# Designing a nanobody against a DUF985 protein

The target is a DUF985 domain-containing protein from Plectus sambesii; the sequence may represent a single domain.

Target sequence: MATYLPKNAEALELYKKLQLAAHPECTGWFVEVYRSSLPVLRSEETRTALSSIHFLHDGARPGHWRELKSDELFVWQQGSSLQISIISPDGHLKELVIGNILTDSRAHEYQVAMPANHVFASRVLDSSSYTLTACVVAPAWTMDDFKSCDEAEMLARFPQHAEVIKSYF

Starting nanobody: QVQLQESGGGLVQAGGSLRLSCAGSGRIPIKYTRAWFRQAPGKEREFVSSITGRGDTTVYRDSVKGRFTIARDNAANAVYLQMNSLKPEDTAVYYCAAGASQPFMAYWGQGTQVTVSS

Computed backbone of the complex, before any changes:
């Protein structure tokens, strides 16, 4: 969206300095930093080894439920702690918080991996703030690997987690 | 209003070379990825090459690797595609693109025709 900008002052400064863009498939803002040319196999398909972005998470809007055929790693760098909810293909829910473990007792890790074919959603814990992460995807991110999951689909697939699912909509 | 403008296309014999240029307007952020795509008649547009905003990482379609070289000049807000050892199958309209990442191009040029005769 042409008018979708960070409202938090520090986030807006990061948006400008890193020359971020609104993410077309998620909430928040991003720009690609690296895309490998090293070939790897995923099953019988040749892919490239990894890609990475700066990802600025929006305190005002949770990250929507989504699924990726590659592994994705968030590495916390700055701002508020970030909560991530992950549901495995067989329906097992895992939740954790990444952030500065020296300054926020809710955070116990600096990074989290969302394994391939898991669905996940995320939320900045301070809704007036932001979270900056490095986001690494291996093999490299492509649109063919990505799926946004709406509320009806999520509830149909994982009715046992309805409360957590709805909390991100 | 045109944000990207390609030039340098034309007719060339197989085995020859062409250099495509793409001029970008100042509205396109320097940190955005630049890319070349191509589209042959009756086929879908396909990725050719990309270069990150810092110019430190390039990606090539397998069929052009070793023959094509992408480069950028941030001061001129320009991107180039040097095409060597051209083959008839390289015949296509070549498009310059720019966006926050290789999968997400927000700016597209109008295209330049490259025709490789046997």
């Amino acid at each position: 969206m042409a008018t979708y900008l960070p409202k938090n002052a520090e986030a807006l400064e990061l948006y400008k300095k890193l020359q971020l863009a609104a993410h077309p498939e998620c909430t928040g803002w991003f720009v690609e930093v690296y895309r490998s040319s090293l070939p790897v196999l995923r099953s019988e398909e040749t892919r490239t080894a990894l890609s990475s972005i700066h990802f600025l998470h929006d305190g005002a809007r949770p990250g929507h439920w989504r699924e990726l055929k590659s592994d994705e790693l968030f590495v916390w760098q700055q701002g508020s702690s970030l909560q991530i909810s992950i549901i495995s293909p067989d329906g097992h829910l895992k939740e954790l918080v990444i952030g500065n473990i020296l300054t926020d007792s809710r955070a116990h890790e600096y990074q989290v991996a969302m394994p391939a074919n898991h669905v996940f959603a995320s939320r900045v814990l301070d809704s007036s703030s932001y979270t900056l992460t490095a986001c690494v995807v291996a093999p490299a991110w492509t649109m063919d690997d990505f799926k946004s999951c709406d509320e009806a689909e999520m509830l149909a697939r994982f009715p046992q987690h309805a409360e957590v699912i709805k909390s991100y909509f | 209003q045109v944000q990207l403008q390609e030039s340098g296309g034309g007719l060339v014999q197989a085995g020859g070379s062409l250099r495509l240029s793409c001029a970008g307007s100042g509205r396109i952020p320097i940190k955005y990825t630049r890319a070349w795509f191509r589209q042959a008649p009756g086929k879908e547009r396909e990725f050719v090459s990309s270069i990150t905003g810092r110019g430190d990482t390039t990606v090539y379609r397998d069929s052009v690797k070793g023959r094509f070289t992408i480069a950028r000049d941030n001061a001129a807000n320009a991107v180039y595609l040097q095409m060597n050892s051209l083959k008839p199958e390289d015949t296509a309209v070549y498009y310059c693109a720019a966006g926050a990442s290789q999968p997400f191009m927000a700016y597209w040029g109008q295209g330049t025709q490259v025709t490789v005769s046997s």

The site spans a strand, from target Phe30 to Arg35, and nearby loops bearing target Gln19, His23 and Trp141. Numbering is sequential along each chain rather than by an antibody scheme, and residues belong to the nanobody unless marked "target".

All structures and effects of sequence changes are inferred by computer prediction, not measured. Each trial modifies the best design so far, the incumbent, and is compared with it.

## Across the binding loops

Problem: True or false: the Gln102Ile variant is predicted to bind less tightly than the starting design.

Solution: True. In CDR3, Gln102 lies against target Arg35 and hydrogen-bonds through its backbone to target Glu32. Isoleucine keeps the packing but loses the bond, and Pro103 leaves target Arg35. Branching near the backbone may distort the loop.

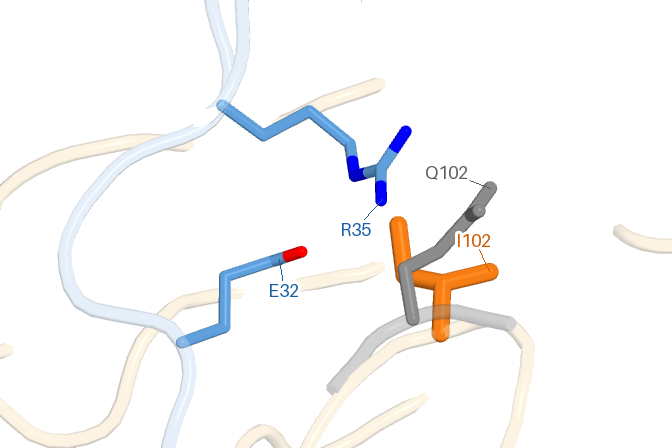
Gln102Ile with target Glu32 and Arg35; close-ups show the old side chain gray, the new orange and target residues blue. Only one of the repeated predictions is pictured each time, with dashes for its possible hydrogen bonds; a bond that most other predictions lack is treated as absent in the text.

Problem: Is Ile30His + Thr58Leu expected to bind less well than the incumbent?

Solution: No, about as well, and the incumbent stays. In CDR1, histidine turns a glancing contact with target Gln19 into packing and hydrogen bonding. In CDR2, position 58 still only grazes target Ser37, while Val59 loses target Arg35. Gains and losses may cancel.

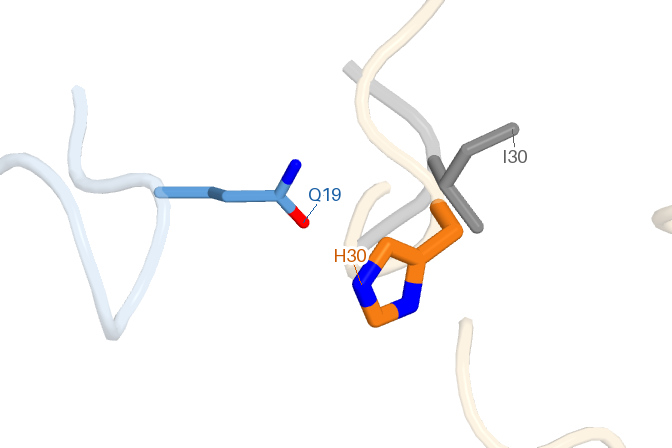
Ile30His with target Gln19.

Problem: Say we introduce Pro29Thr + Ser101Leu. Predicted gain, loss or no real change in binding?

Solution: A large loss. Pro29 in CDR1 rests on target Gln19, and Ser101 in CDR3 on target Phe30 and Glu32, but the variant has no reliable pose. Either lost proline rigidity or crowding by leucine could be responsible.

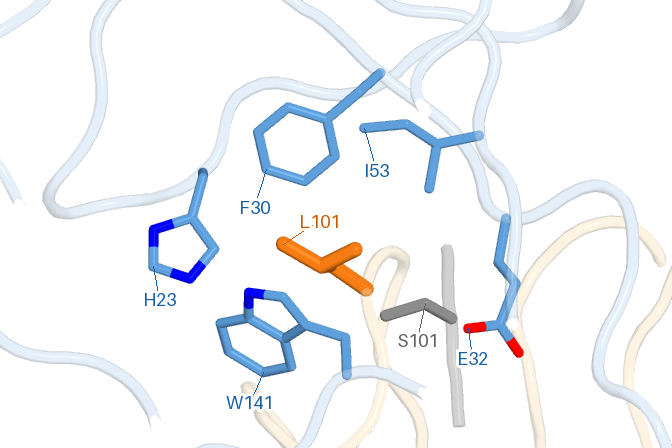
Ser101Leu with target His23, Phe30, Glu32, Ile53 and Trp141.

Problem: Val59Ile: keep or toss, going by predicted binding?

Solution: Either would do; binding is about the same, so valine stays. Both side chains lie against target Arg35 from CDR2, and the extra carbon apparently adds little.

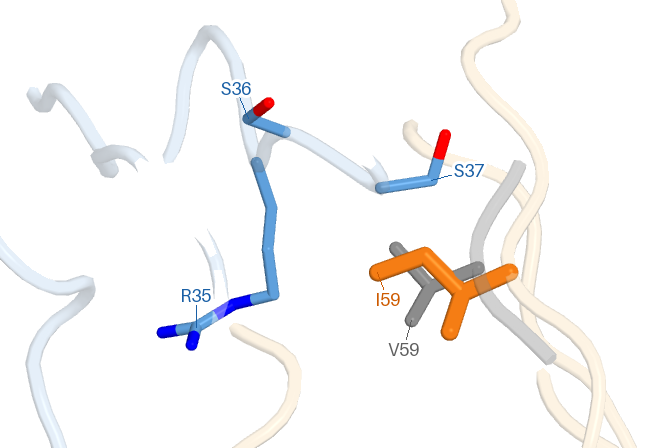
Val59Ile with target Arg35, Ser36 and Ser37.

## Around the target's Trp141 loop

Problem: How does Pro103Glu affect the computed favourability of binding?

Solution: It goes up, giving a new incumbent. Proline in CDR3 contacts target Arg35 and Trp141. Glutamate gives up the arginine, packs against target Trp141 and Thr142, and hydrogen-bonds to the backbone of target Met143. A carboxylate is a good partner for a backbone NH, which may explain the gain.

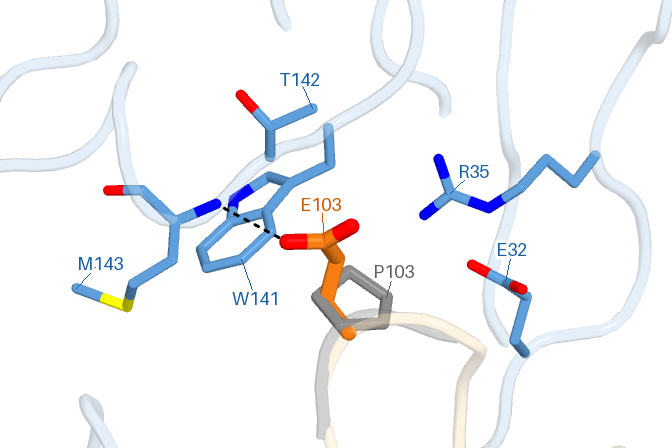
Pro103Glu with target Glu32, Arg35, Trp141, Thr142 and Met143.

Problem: Could you tell me whether Glu103Leu improves predicted affinity?

Solution: No, it drops sharply. Leucine keeps target Trp141 but loses target Thr142 and cannot hydrogen-bond to target Met143. Phe104 also loses target His23, and a new bond from the Thr58 backbone to target Ser37 does not compensate. Hydrophobic contact alone seems insufficient at 103.

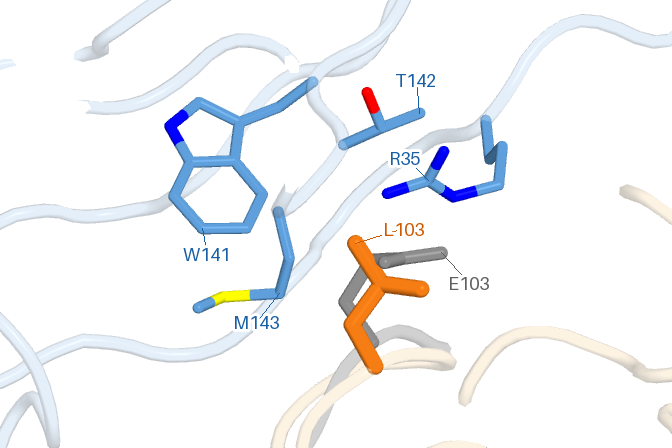
Glu103Leu with target Arg35, Trp141, Thr142 and Met143.

Problem: True or false: Lys31Leu + Glu103Tyr is modelled to bind less tightly than the incumbent.

Solution: True. In CDR1, leucine retains lysine's hold on target Gln19 but loses target Leu18. Tyrosine contacts target Arg35, Trp141 and Thr142 without bonding to target Met143. Ser101, Gln102 and Phe104 also lose contacts with target Phe30, Glu32 and His23, respectively. Either substitution could be at fault.

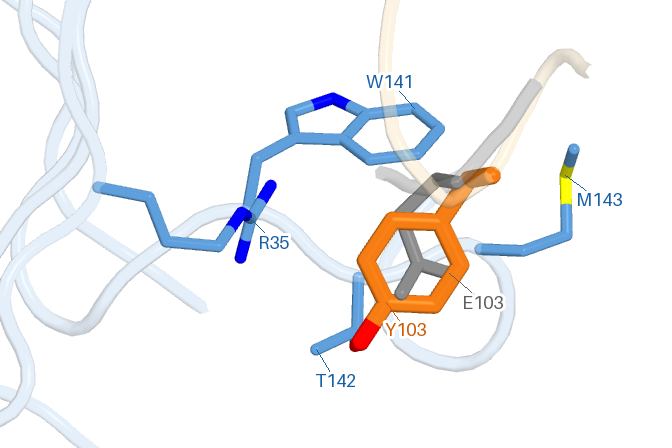
Glu103Tyr with target Arg35, Trp141, Thr142 and Met143.

## CDR1 and CDR3

Problem: Is Thr33Gln expected to bind less well than the incumbent?

Solution: Yes, less well. Threonine in CDR1 only brushes target Glu32, whereas glutamine hydrogen-bonds to it, but Val59 loses target Arg35. The longer side chain may shift the fit, so an added bond need not help.

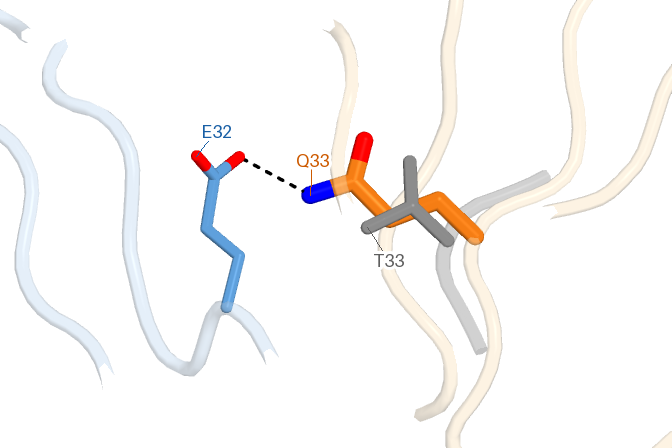
Thr33Gln with target Glu32.

Problem: Suppose we make Lys31Arg. Predicted gain, loss or no real change?

Solution: Gain, and arginine joins the incumbent. Both residues pack against target Leu18 and Gln19 and bond to the latter through their backbone. Arginine offers a broader charged group, but these unchanged contacts do not explain the improvement.

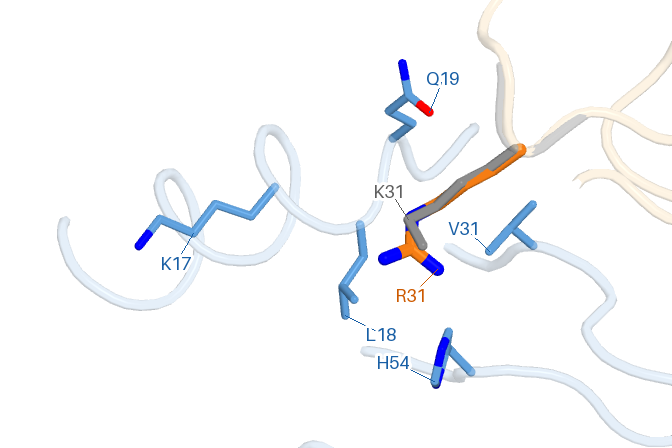
Lys31Arg with target Lys17, Leu18, Gln19, Val31 and His54.

Problem: Pro29Ser + Gln102Asn: keep or toss, on predicted binding?

Solution: Toss; it is far worse. With no trustworthy pose, the fate of the contacts with target Gln19, Glu32 and Arg35 is unknown. Replacing Pro29 again coincides with an uncertain pose, suggesting that it shapes CDR1, although shortening Gln102 could also be responsible.

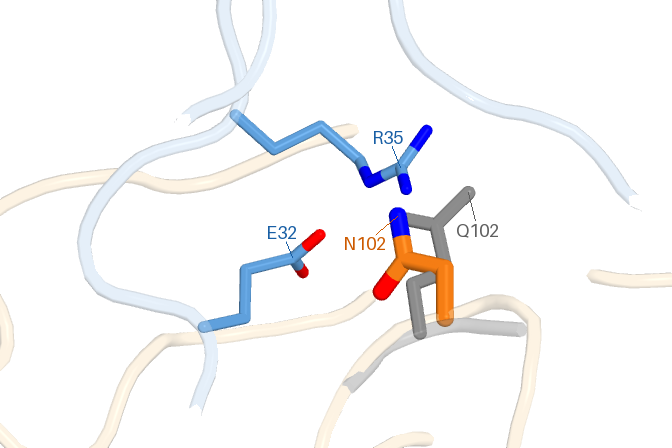
Gln102Asn, laid onto the incumbent's pose, with target Glu32 and Arg35.

Problem: How does Ile30Glu + Tyr32Trp affect the modelled favourability of binding?

Solution: It rises, and both are carried forward. The old CDR1 residues scarcely reach the target. Now the Glu30 backbone bonds to target Gln19, while Trp32 packs against target Ala21 and bonds to the backbone of target Gln19. Tryptophan's broad ring and NH donor plausibly suit this loop, but neither substitution is tested alone.

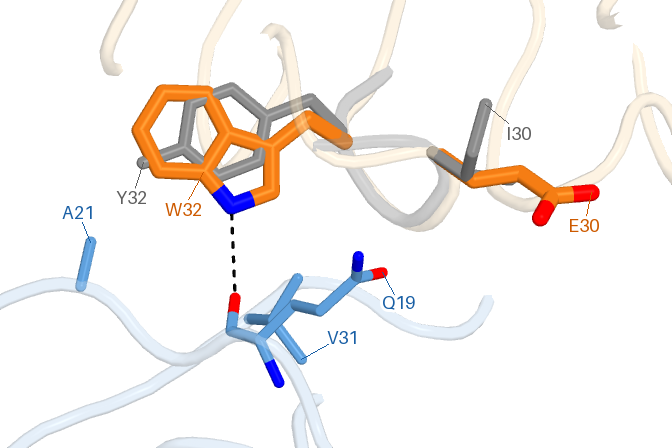
Ile30Glu + Tyr32Trp with target Gln19, Ala21 and Val31.

Problem: Would you tell me whether Ser101Ala + Phe104Leu improves predicted affinity?

Solution: No, it drops. Alanine preserves serine's contacts with target Phe30 and Glu32. Leucine keeps target Pro24, Phe30 and Trp141 but loses target His23, Glu25 and Met143. An underfilled pocket at 104 seems likely, though the missing serine hydroxyl may also matter.

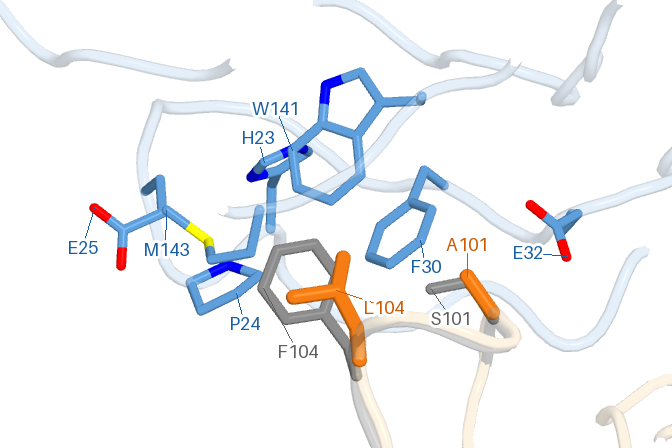
Ser101Ala + Phe104Leu with target His23, Pro24, Glu25, Phe30, Glu32, Trp141 and Met143.

Problem: True or false: Arg31Tyr is predicted to bind less tightly than the incumbent.

Solution: True. Like leucine earlier, tyrosine holds target Gln19 but loses target Leu18. Lysine and arginine both reach it, suggesting that a long, flexible, basic side chain fits best.

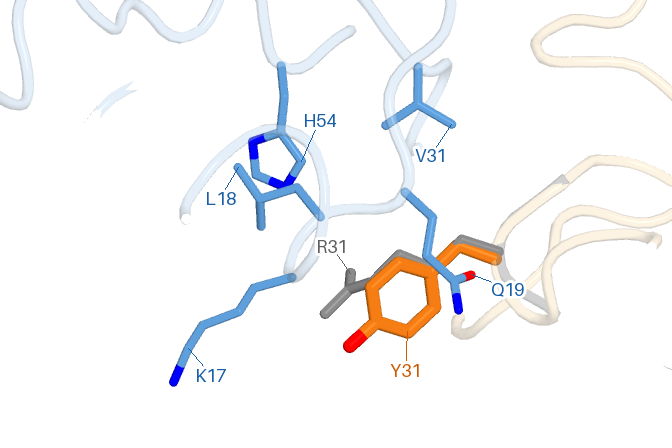
Arg31Tyr with target Lys17, Leu18, Gln19, Val31 and His54.

## CDR2 and the target strand

Problem: Is Thr52Val + Thr57Asn expected to bind less well than the incumbent?

Solution: No, better, and both CDR2 substitutions enter the incumbent. Val52 settles against target Glu32, which threonine only skims. Asn57 keeps the contact with target Tyr34 and adds a bond to the backbone of target Arg35, a natural role for an amide. The Thr58 backbone also bonds to target Ser37. The credit cannot be divided.

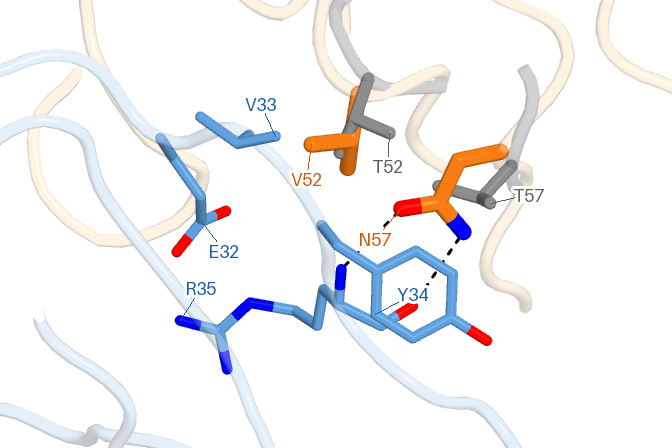
Thr52Val + Thr57Asn with target Glu32, Val33, Tyr34 and Arg35.

Problem: Say we build in Val59Asn + Phe104Tyr. Predicted gain, loss or no real change?

Solution: No real change, so the incumbent stands. Asn59 keeps the packing against target Arg35 and bonds to its backbone. Tyr104 bonds to target Glu25 but loses target His23 and Met143, and Thr58 loses its bond to target Ser37. These exchanges may balance out.

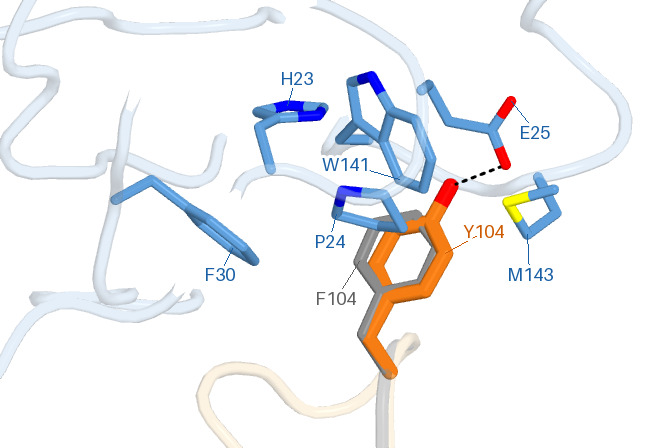
Phe104Tyr with target His23, Pro24, Glu25, Phe30, Trp141 and Met143.

Problem: Val52Trp: keep or toss, judging by computed binding?

Solution: Toss; binding worsens. Despite its size, tryptophan makes only marginal contact with target Glu32, where valine sits snugly. The ring is probably too bulky to settle against the strand.

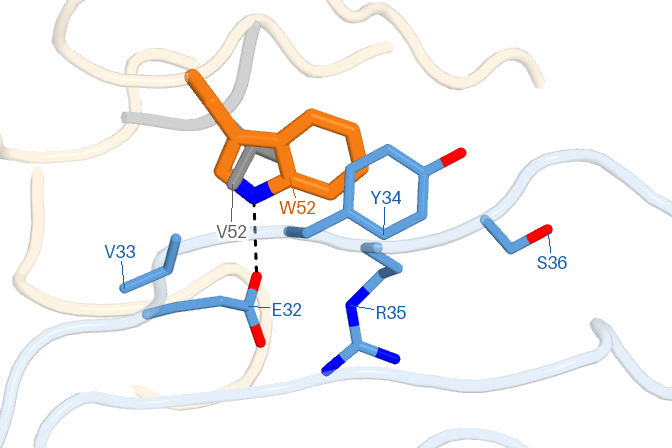
Val52Trp with target Glu32, Val33, Tyr34, Arg35 and Ser36.

Problem: How does Thr58Ile + Ser101Asp affect the predicted favourability of binding?

Solution: It goes down. Position 58 keeps its backbone bond to target Ser37. Asp101 still contacts target Phe30 and Glu32, but brings a negative charge close to that glutamate. Repulsion is the likely cause, although it is not isolated.

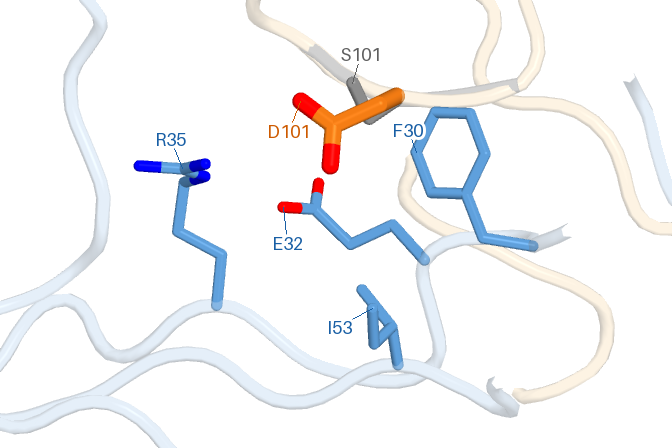
Ser101Asp with target Phe30, Glu32, Arg35 and Ile53.

## What the target wants

The best design carries Ile30Glu + Lys31Arg + Tyr32Trp + Thr52Val + Thr57Asn + Pro103Glu. It is predicted to bind far better than the start, with a confidently modelled interface.

Final nanobody: QVQLQESGGGLVQAGGSLRLSCAGSGRIPERWTRAWFRQAPGKEREFVSSIVGRGDNTVYRDSVKGRFTIARDNAANAVYLQMNSLKPEDTAVYYCAAGASQEFMAYWGQGTQVTVSS

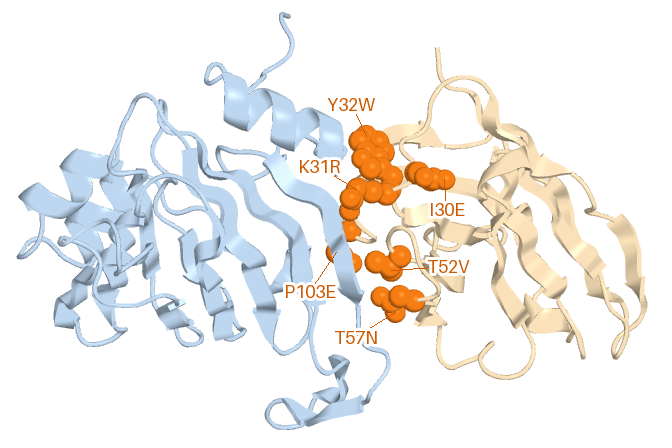
The final complex, target pale blue and nanobody pale orange, with side chains that differ from the start as orange spheres.

In CDR3, the predictions favor glutamate at 103, reaching the backbone of target Met143, and an aromatic ring at 104 among target Pro24, Phe30 and Trp141. They favor keeping Ala100 and Gln102, whose backbones bond to target Glu32, with small, uncharged Ser101 between them.

In CDR1, they favor Pro29, the Glu30 and Trp32 pair around target Gln19, and arginine at 31, which in the final model also bonds to the backbone of target Lys17. In CDR2, they favor compact Val52 together with the amide of Asn57, while position 59 appears more tolerant.

The predictions argue against leucine at 103, isoleucine at 102, tyrosine at 31, glutamine at 33 and tryptophan at 52. On evidence from paired substitutions only, they also discourage replacing Pro29, shrinking Phe104, or placing bulk or negative charge at 101.